Target, a putative RNase H-like HicB family nuclease from Pseudomonadota: MRYPIAIELGDEEHCYGVVVPDLPGCFSSGDSIDDAITNAHEAVMLHLESYLDQGLAFPKPLPIDEHRKNPEFDGWVWAMVSVDLSQLDDNVERVNITVPKRVLRVIDEGAKRAGENRSSFLAKAGLDAARVALEAAIK

Starting binder, a 116-residue nanobody: QVQLVESGGGLVQPRGSLRLSCAASGFKSSSYIMSWYRQAPGKEREMVSTIIGRRGFTNYSDSVKGRFTISRDNAKNTVYLHMNSLKPEDTAVYYCNARNNSGNPWGQGTQVTVSS

Computed backbone of the complex, before any changes:
């Protein structure tokens, strides 16, 4: 997956400012174009980790040609940042929980019908419920 | 020595207006990513607005878009947050932040209270 980045050229008094148009609030800077691109990769990765932590879908990147129509970017330099989504994988953590027996039987029957084990079924169901709650709170 | 000093907070009526100032010293604000954040009691600190780059590219959170305006006066090395149509939900401590590759200094914050 690749995100366009826009770089405003700097000078002695100004940094090379980076905006990621498809990721609102994702900004970076650098002391040169190469430095700005390197720092932008880190900024994009951190920003996408925040989306994962909140259970939000990643914004779909638009082509550079669409973003160039915005006159705020006139004279800016464009580059692409490649994202390796496998580097955003969470570690598995073992947890213990207490569940009433009658509820657990229903959960296990549901997991069986879904073709999943207990842990996978619970994690998916919990994540879905958490996403709903988190989206309601963000607004 | 890098410092950020916020001012302009206070008590304001609903639908009122307020202007926050963030005076920067020890660096040029145009060389940093300058942001306003806020933190209400019991909530996480959230980004409100950002200004970056030589010509001042701006961004706003959805909760303040259309009501708040960030601006920068390079001659005074000061960043402003113009807050209009204030709501009780805007009650928070407002923090100024500067960021570049080497540092991420914060101001001490200024309280904004919108009476309910």
């Amino acid at each position: 997956m690749r995100y366009p980045i826009a770089i405003e050229l700097g000078d002695e008094e100004h940094c090379y400012g980076v905006v990621v148009p498809d990721l609102p609030g994702c900004f970076s800077s650098g002391d040169s174009i190469d430095d700005a691109i390197t720092n932008a990769h880190e900024a994009v990765m951190l920003h996408l980790e925040s989306y994962l932590d909140q259970g939000l879908a990643f914004p779909k990147p638009l082509p550079i040609d669409e973003h160039r129509k915005n006159p705020e970017f006139d004279g800016w330099v464009w580059a692409m940042v490649s994202v390796d989504l496998s580097q955003l994988d969470d570690n598995v953590e073992r947890v213990n929980i207490t569940v009433p027996k009658r509820v657990l039987r229903v959960i296990d029957e549901g997991a069986k019908r879904a073709g999943e084990n207990r842990s996978s079924f619970l994690a998916k169901a919990g994540l879905d419920a958490a996403r709903v709650a988190l989206e309601a709170a963000i607004k | 020595q890098v410092q950020l000093v916020e001012s302009g907070g206070g008590l304001v009526q609903p639908r009122g207006s307020l202007r926050l100032s963030c005076a920067a010293s020890g660096f040029k604000s145009s060389s940093y990513i300058m942001s306003w954040y806020r933190q209400a009691p019991g909530k996480e600190r959230e980004m409100v607005s950002t200004i970056i780059g030589r010509r001042g590219f701006t961004n706003y959170s959805d909760s303040v878009k259309g009501r708040f305006t960030i601006s920068r006066d390079n001659a005074k090395n000061t960043v402003y947050l113009h807050m209009n149509s204030l709501k009780p939900e805007d009650t928070a401590v407002y923090y100024c932040n500067a960021r570049n590759n080497s540092g991420n200094p914060w101001g001490q914050g200024t309280q904004v209270t919108v009476s309910s």

The site centred on target strand residues E8, G17 to V19 and F27 to S29. Around them lay an acidic loop (D11 to C15), loop residues E72, F73 and W76, and N39 on a helix. Numbering is sequential along each chain, not by an antibody scheme, and edited positions are always the binder's. All structures and binding outcomes here were computed, and experiments might show otherwise.

## Trial 1

The edits were F to L at position 57 (CDR2) and N to L at position 101 (CDR3). F57 had rested against target V19, F27, E72, F73 and W76, while N101 had hydrogen-bonded to target D35 and N39. One would expect this variant to bind far more weakly than the starting design. It could not be placed reliably, perhaps because an aromatic ring and a polar group were removed together.

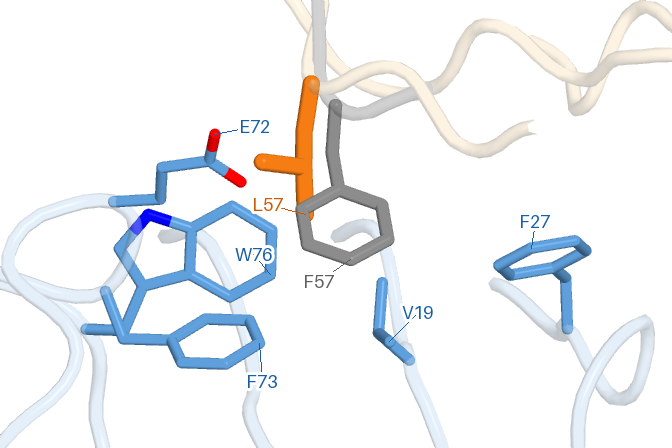
F to L at position 57, with the old side chain gray, the new one orange, and target V19, F27, E72, F73 and W76 blue. Here and below, any dashes link polar atoms that lie close in one sampled model; only those that persist from model to model count as bonds in the text.

## Trial 2

This trial changed S to V at position 30 and I to N at position 33, both in CDR1, plus N to Q at position 101. S30 had grazed target E13 to C15, I33 had covered target F27 to S29, and N101 had bonded to target D35 and N39. According to the prediction, the variant bound far worse than the start. Its placement was uncertain, though a polar side chain at 33 may have suited target F27 poorly.

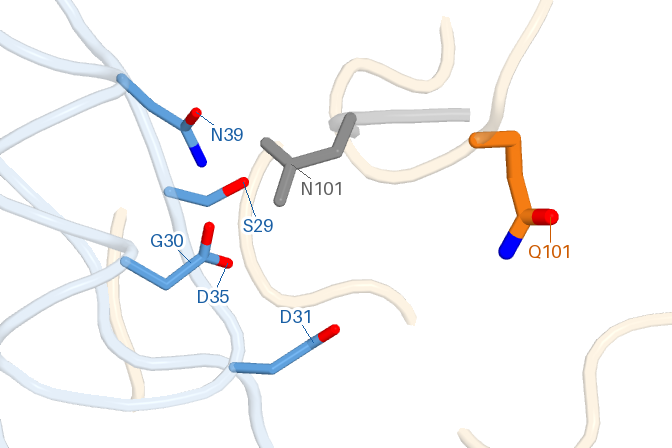
N to Q at position 101, overlaid on the earlier pose, with target S29, D31, D35 and N39.

## Trial 3

The edits were S to Q at position 31, G to R at position 53 and N to R at position 101. S31 had hydrogen-bonded to the target E13 backbone, G53 had skimmed target E8, and N101 had held target D35 and N39. With these in place, modelled binding was far poorer than at the start. No dependable complex emerged, possibly because the larger side chains crowded the site.

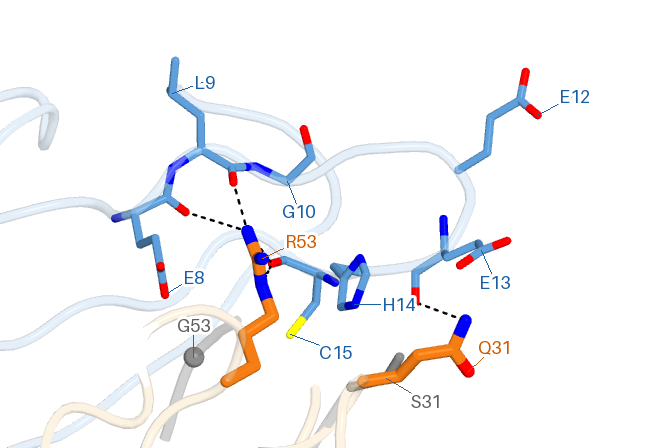
G to R at position 53 and S to Q at position 31, near target E8, E13 and H14.

## Trial 4

R to I at position 54 accompanied F to L at position 57. R54 had touched target H14 and bonded through its backbone to target E8, while F57 had occupied the patch around target V19. Benchmarked against the start, the variant ranked far lower for predicted binding. With no trustworthy pose, neither edit could be singled out.

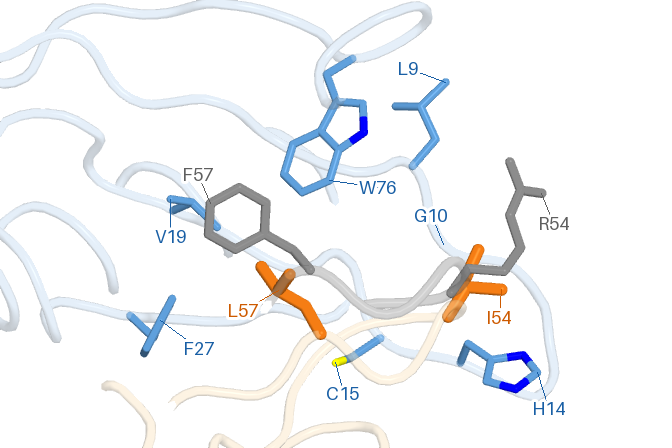
F to L at position 57 and R to I at position 54, with target H14, V19, F27 and W76.

## Trial 5

The only edit was K to Y at position 28, where the CDR1 lysine had just reached target E13. Making it was predicted to weaken binding greatly, so the starting design remained the current lead. The pose was unresolved. So light a contact hardly explained the drop, although attraction to the acidic loop may have mattered.

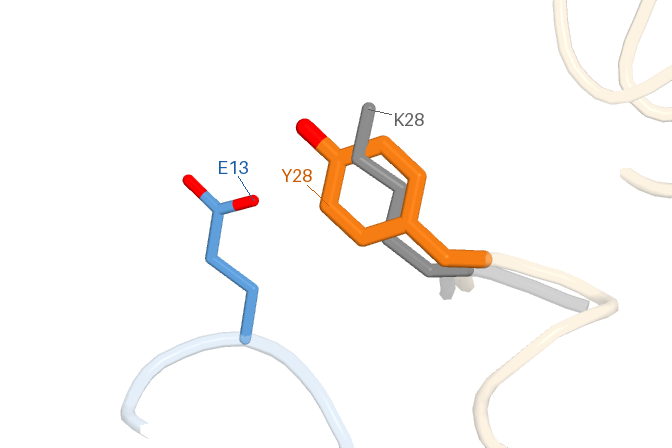
K to Y at position 28, beside target E13.

## Trial 6

This trial paired F to Y at position 57, on the target's V19 patch, with N to H at position 101, the partner of target D35 and N39. One would expect the variant to bind more tightly than the start, and it became the current lead. Y57 kept the same neighbours, while H101 leaned on target N39 without the earlier hydrogen bonds. Tyrosine plausibly preserved the aromatic fit while offering a polar edge near target E72.

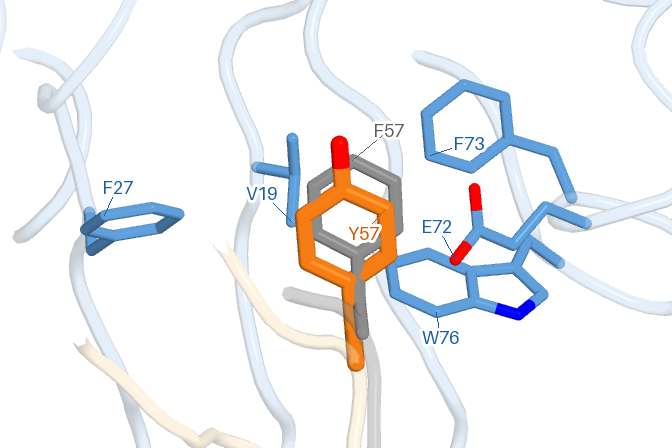
F to Y at position 57, among target V19, F27, E72, F73 and W76.

## Trial 7

The edits were S to Y at position 30, Y to D at position 32 and Y to F at position 57. S30 had bonded to the backbone of target E13 and C15, Y32 had brushed target C15, and Y57 had covered the V19 patch. The prediction had this variant binding worse than the current lead. Y30 lacked those bonds, D32 sat near the like charge of target E8, and binder K28 lost a salt bridge to target E13. Any of these could have contributed.

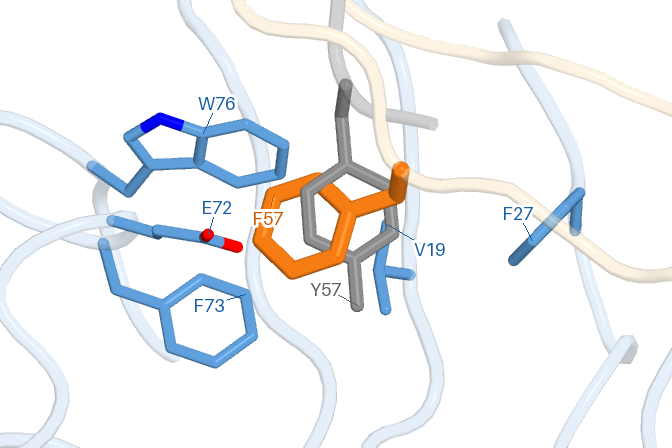
Y to F at position 57, among target V19, F27, E72, F73 and W76.

## Trial 8

H to N at position 101 restored the original residue where histidine had lain against target N39. With it in place, the modelled target was engaged about as well as by the current lead, which was kept. N101 touched and hydrogen-bonded to N39. The tie pointed to Y57 as the source of the gain in trial 6.

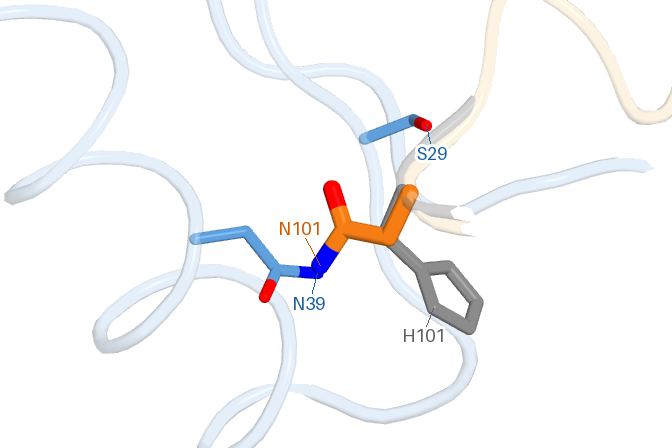
H to N at position 101, with the old binder overlaid on the new pose, near target S29 and N39.

## Trial 9

R to G at position 55 joined Y to I at position 57 and H to N at position 101. R55 had formed a salt bridge with target E8 and bonded to the target D74 backbone; Y57 and H101 had met the V19 patch and target N39, respectively. Against the current lead, the variant ranked far lower for computed binding. G55 scarcely reached E8, and I57 retained only target F73 and W76. Since N101 alone had been neutral, the CDR2 edits were the likely cause.

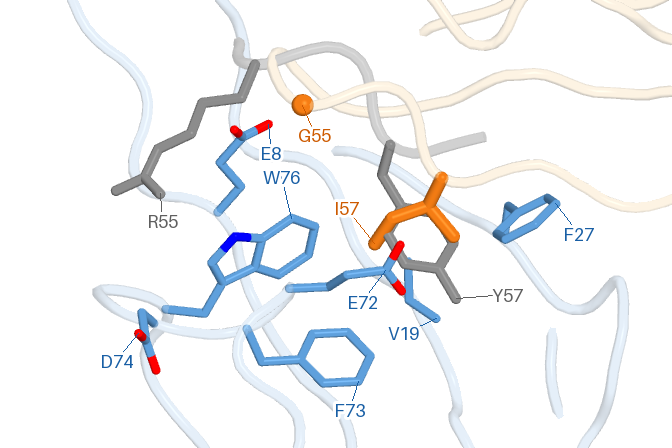
Y to I at position 57 and R to G at position 55, with target E8, V19, F27, D74 and W76.

## Trial 10

The edit was S to K at position 31, where serine had bonded to the target E13 backbone. With this change, the binder was predicted to bind better, and it became the current lead. K31 lay along target E13 and H14. Its longer, positive side chain probably complemented the acidic loop, though no salt bridge appeared.

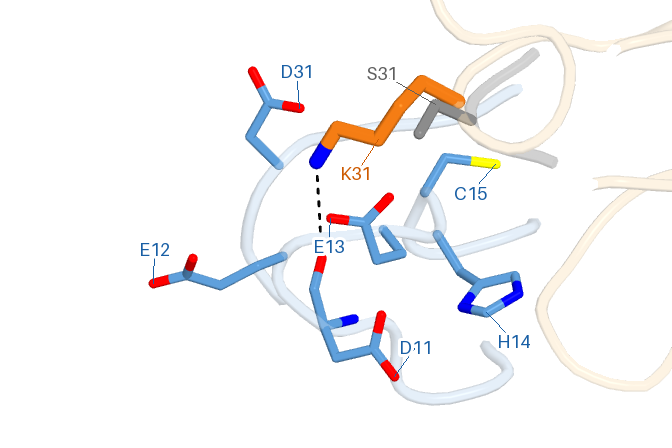
S to K at position 31, beside target D11 to C15.

## Trial 11

The edits were T to Q at position 50, which had touched target F27, and R to Q at position 54, which had contacted target E8 and H14. One would expect weaker binding than with the current lead. Q50 still met F27, and Q54 kept its backbone bond to E8 but no longer packed against it. Binder I33 also lost target S29. Less positive charge or more bulk at 50 might have been responsible.

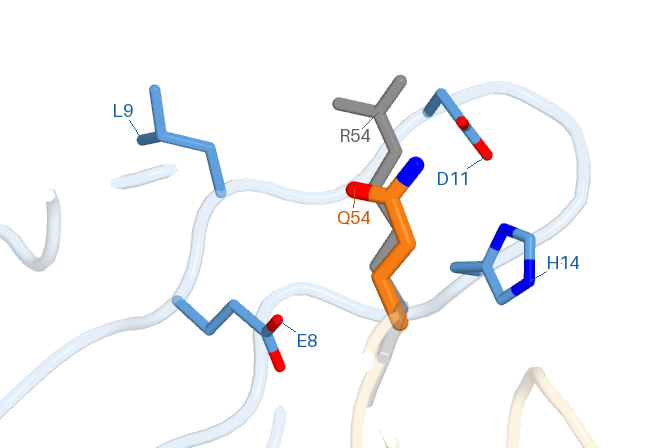
R to Q at position 54, with target E8, L9, D11 and H14.

## Trial 12

This trial changed S to G at position 30, I to L at position 52 and S to Y at position 102. S30 had engaged target E13 to C15, I52 had sat on target G17 and F27, and S102 had no lasting partner. According to the prediction, the variant bound better than the current lead, and it took over. G30 kept the backbone bond to C15, L52 kept the same partners, and Y102 grazed target D31. Binder R54 gained target D11. A subtly better fit was plausible, but no single edit could be credited.

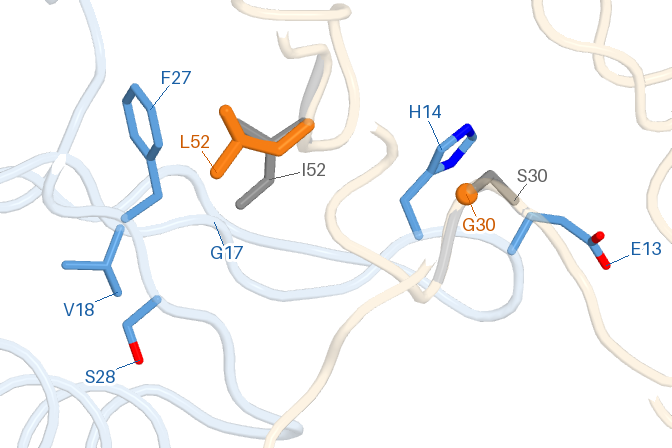
I to L at position 52 and S to G at position 30, with the old binder overlaid on the new pose, near target E13, H14, G17 and F27.

## Trial 13

The edits were K to F at position 31, R to W at position 55 and Y to F at position 57. K31 had contacted target D11, E13 and H14, R55 target E8, and Y57 the V19 patch. With these in place, predicted engagement fell far below the current lead's. F31 still lay on the loop and F57 on the patch, but W55 hardly met E8. Removing two positive charges beside an acidic surface was probably costly.

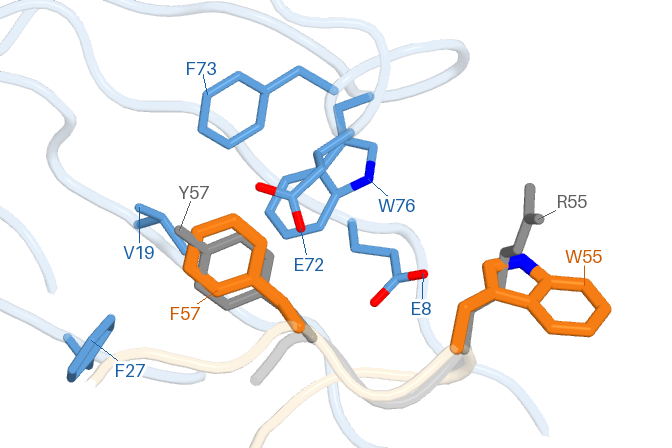
Y to F at position 57 and R to W at position 55, with target E8, V19, F27 and W76.

## Trial 14

T to H at position 50 came with L to V at position 52 and R to F at position 55. T50 and L52 had both pressed on target F27, and R55 on target E8. Benchmarked against the current lead, the variant ranked far lower for predicted binding. H50 and F55 kept those contacts, but V52 only skimmed the strands, and binder R54 lost target L9 and D11. Looser packing and lost charge were both possible reasons.

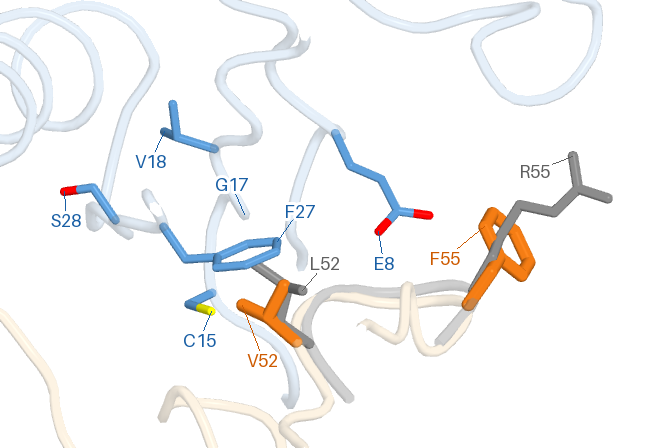
L to V at position 52 and R to F at position 55, with target E8, G17 and F27.

## Trial 15

Y to L at position 57 replaced the ring that had spanned target V19, F27, E72, F73 and W76. Making this edit was predicted to give worse binding than the current lead. L57 reached only V19 and W76, suggesting that a smaller hydrophobic group could not cover the patch.

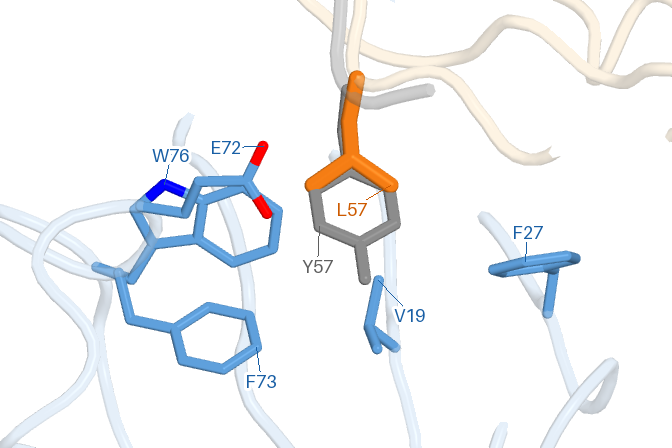
Y to L at position 57, with target V19, F27, E72, F73 and W76.

## Trial 16

Y to R at position 57 put a positive charge on the same patch. One would expect this variant to bind more weakly than the current lead. R57 touched target V19 and F73 and formed a salt bridge with target E72, which apparently did not repay the loss of target F27 and W76.

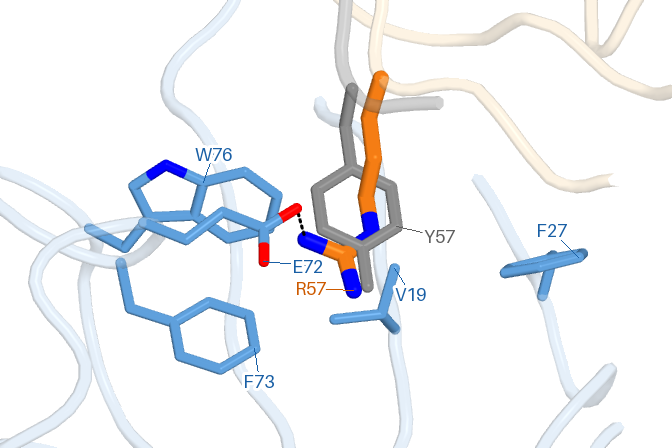
Y to R at position 57, with target V19, F27, E72, F73 and W76.

## Trial 17

Y to D at position 57 exchanged the ring on that patch for a short acid. With it in place, modelled binding was worse than for the current lead. D57 packed only against target V19 and lay near target E8, probably adding repulsion to the lost packing.

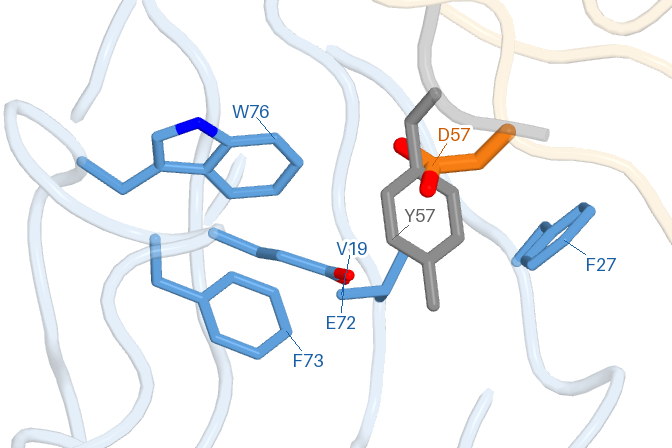
Y to D at position 57, with target V19, F27, E72, F73 and W76.

## Final design

The best design came from trial 12: QVQLVESGGGLVQPRGSLRLSCAASGFKSGKYIMSWYRQAPGKEREMVSTILGRRGYTNYSDSVKGRFTISRDNAKNTVYLHMNSLKPEDTAVYYCNARNHYGNPWGQGTQVTVSS

It carried G30, K31, L52, Y57, H101 and Y102. Its predicted binding was far better than the start's, and its interface was modelled with confidence.

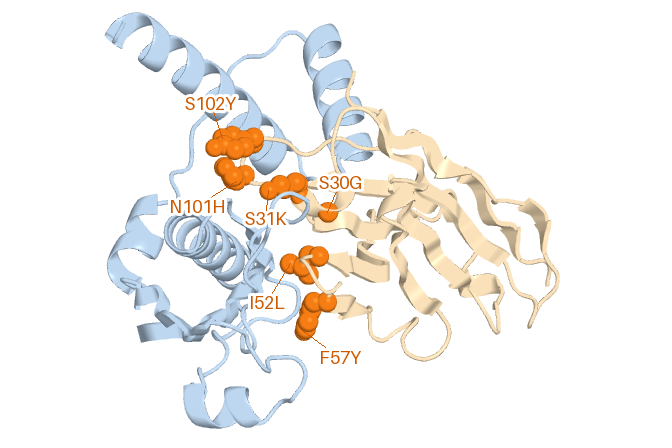
The final complex, with the target pale blue, the binder pale orange and side chains that differ from the start as orange spheres.

The predictions favored an aromatic ring at binder position 57, preferably tyrosine, spanning target V19, F27, E72, F73 and W76. Leucine, arginine and aspartate each did worse there. Binder I33, T50, L52 and N59 packed around target F27, and binder R99 bonded to its backbone.

Near target E8 and the acidic loop, the predictions favored positive side chains: binder K28, K31, R54 and R55. Single edits supported the lysines, whereas the arginines were changed only alongside other edits. Glycine sufficed at position 30 for the backbone bond to target C15, and histidine or asparagine served equally at 101 beside target N39. On this evidence, the changes to avoid were losing the ring at 57, stripping those positive charges and placing an acid near target E8.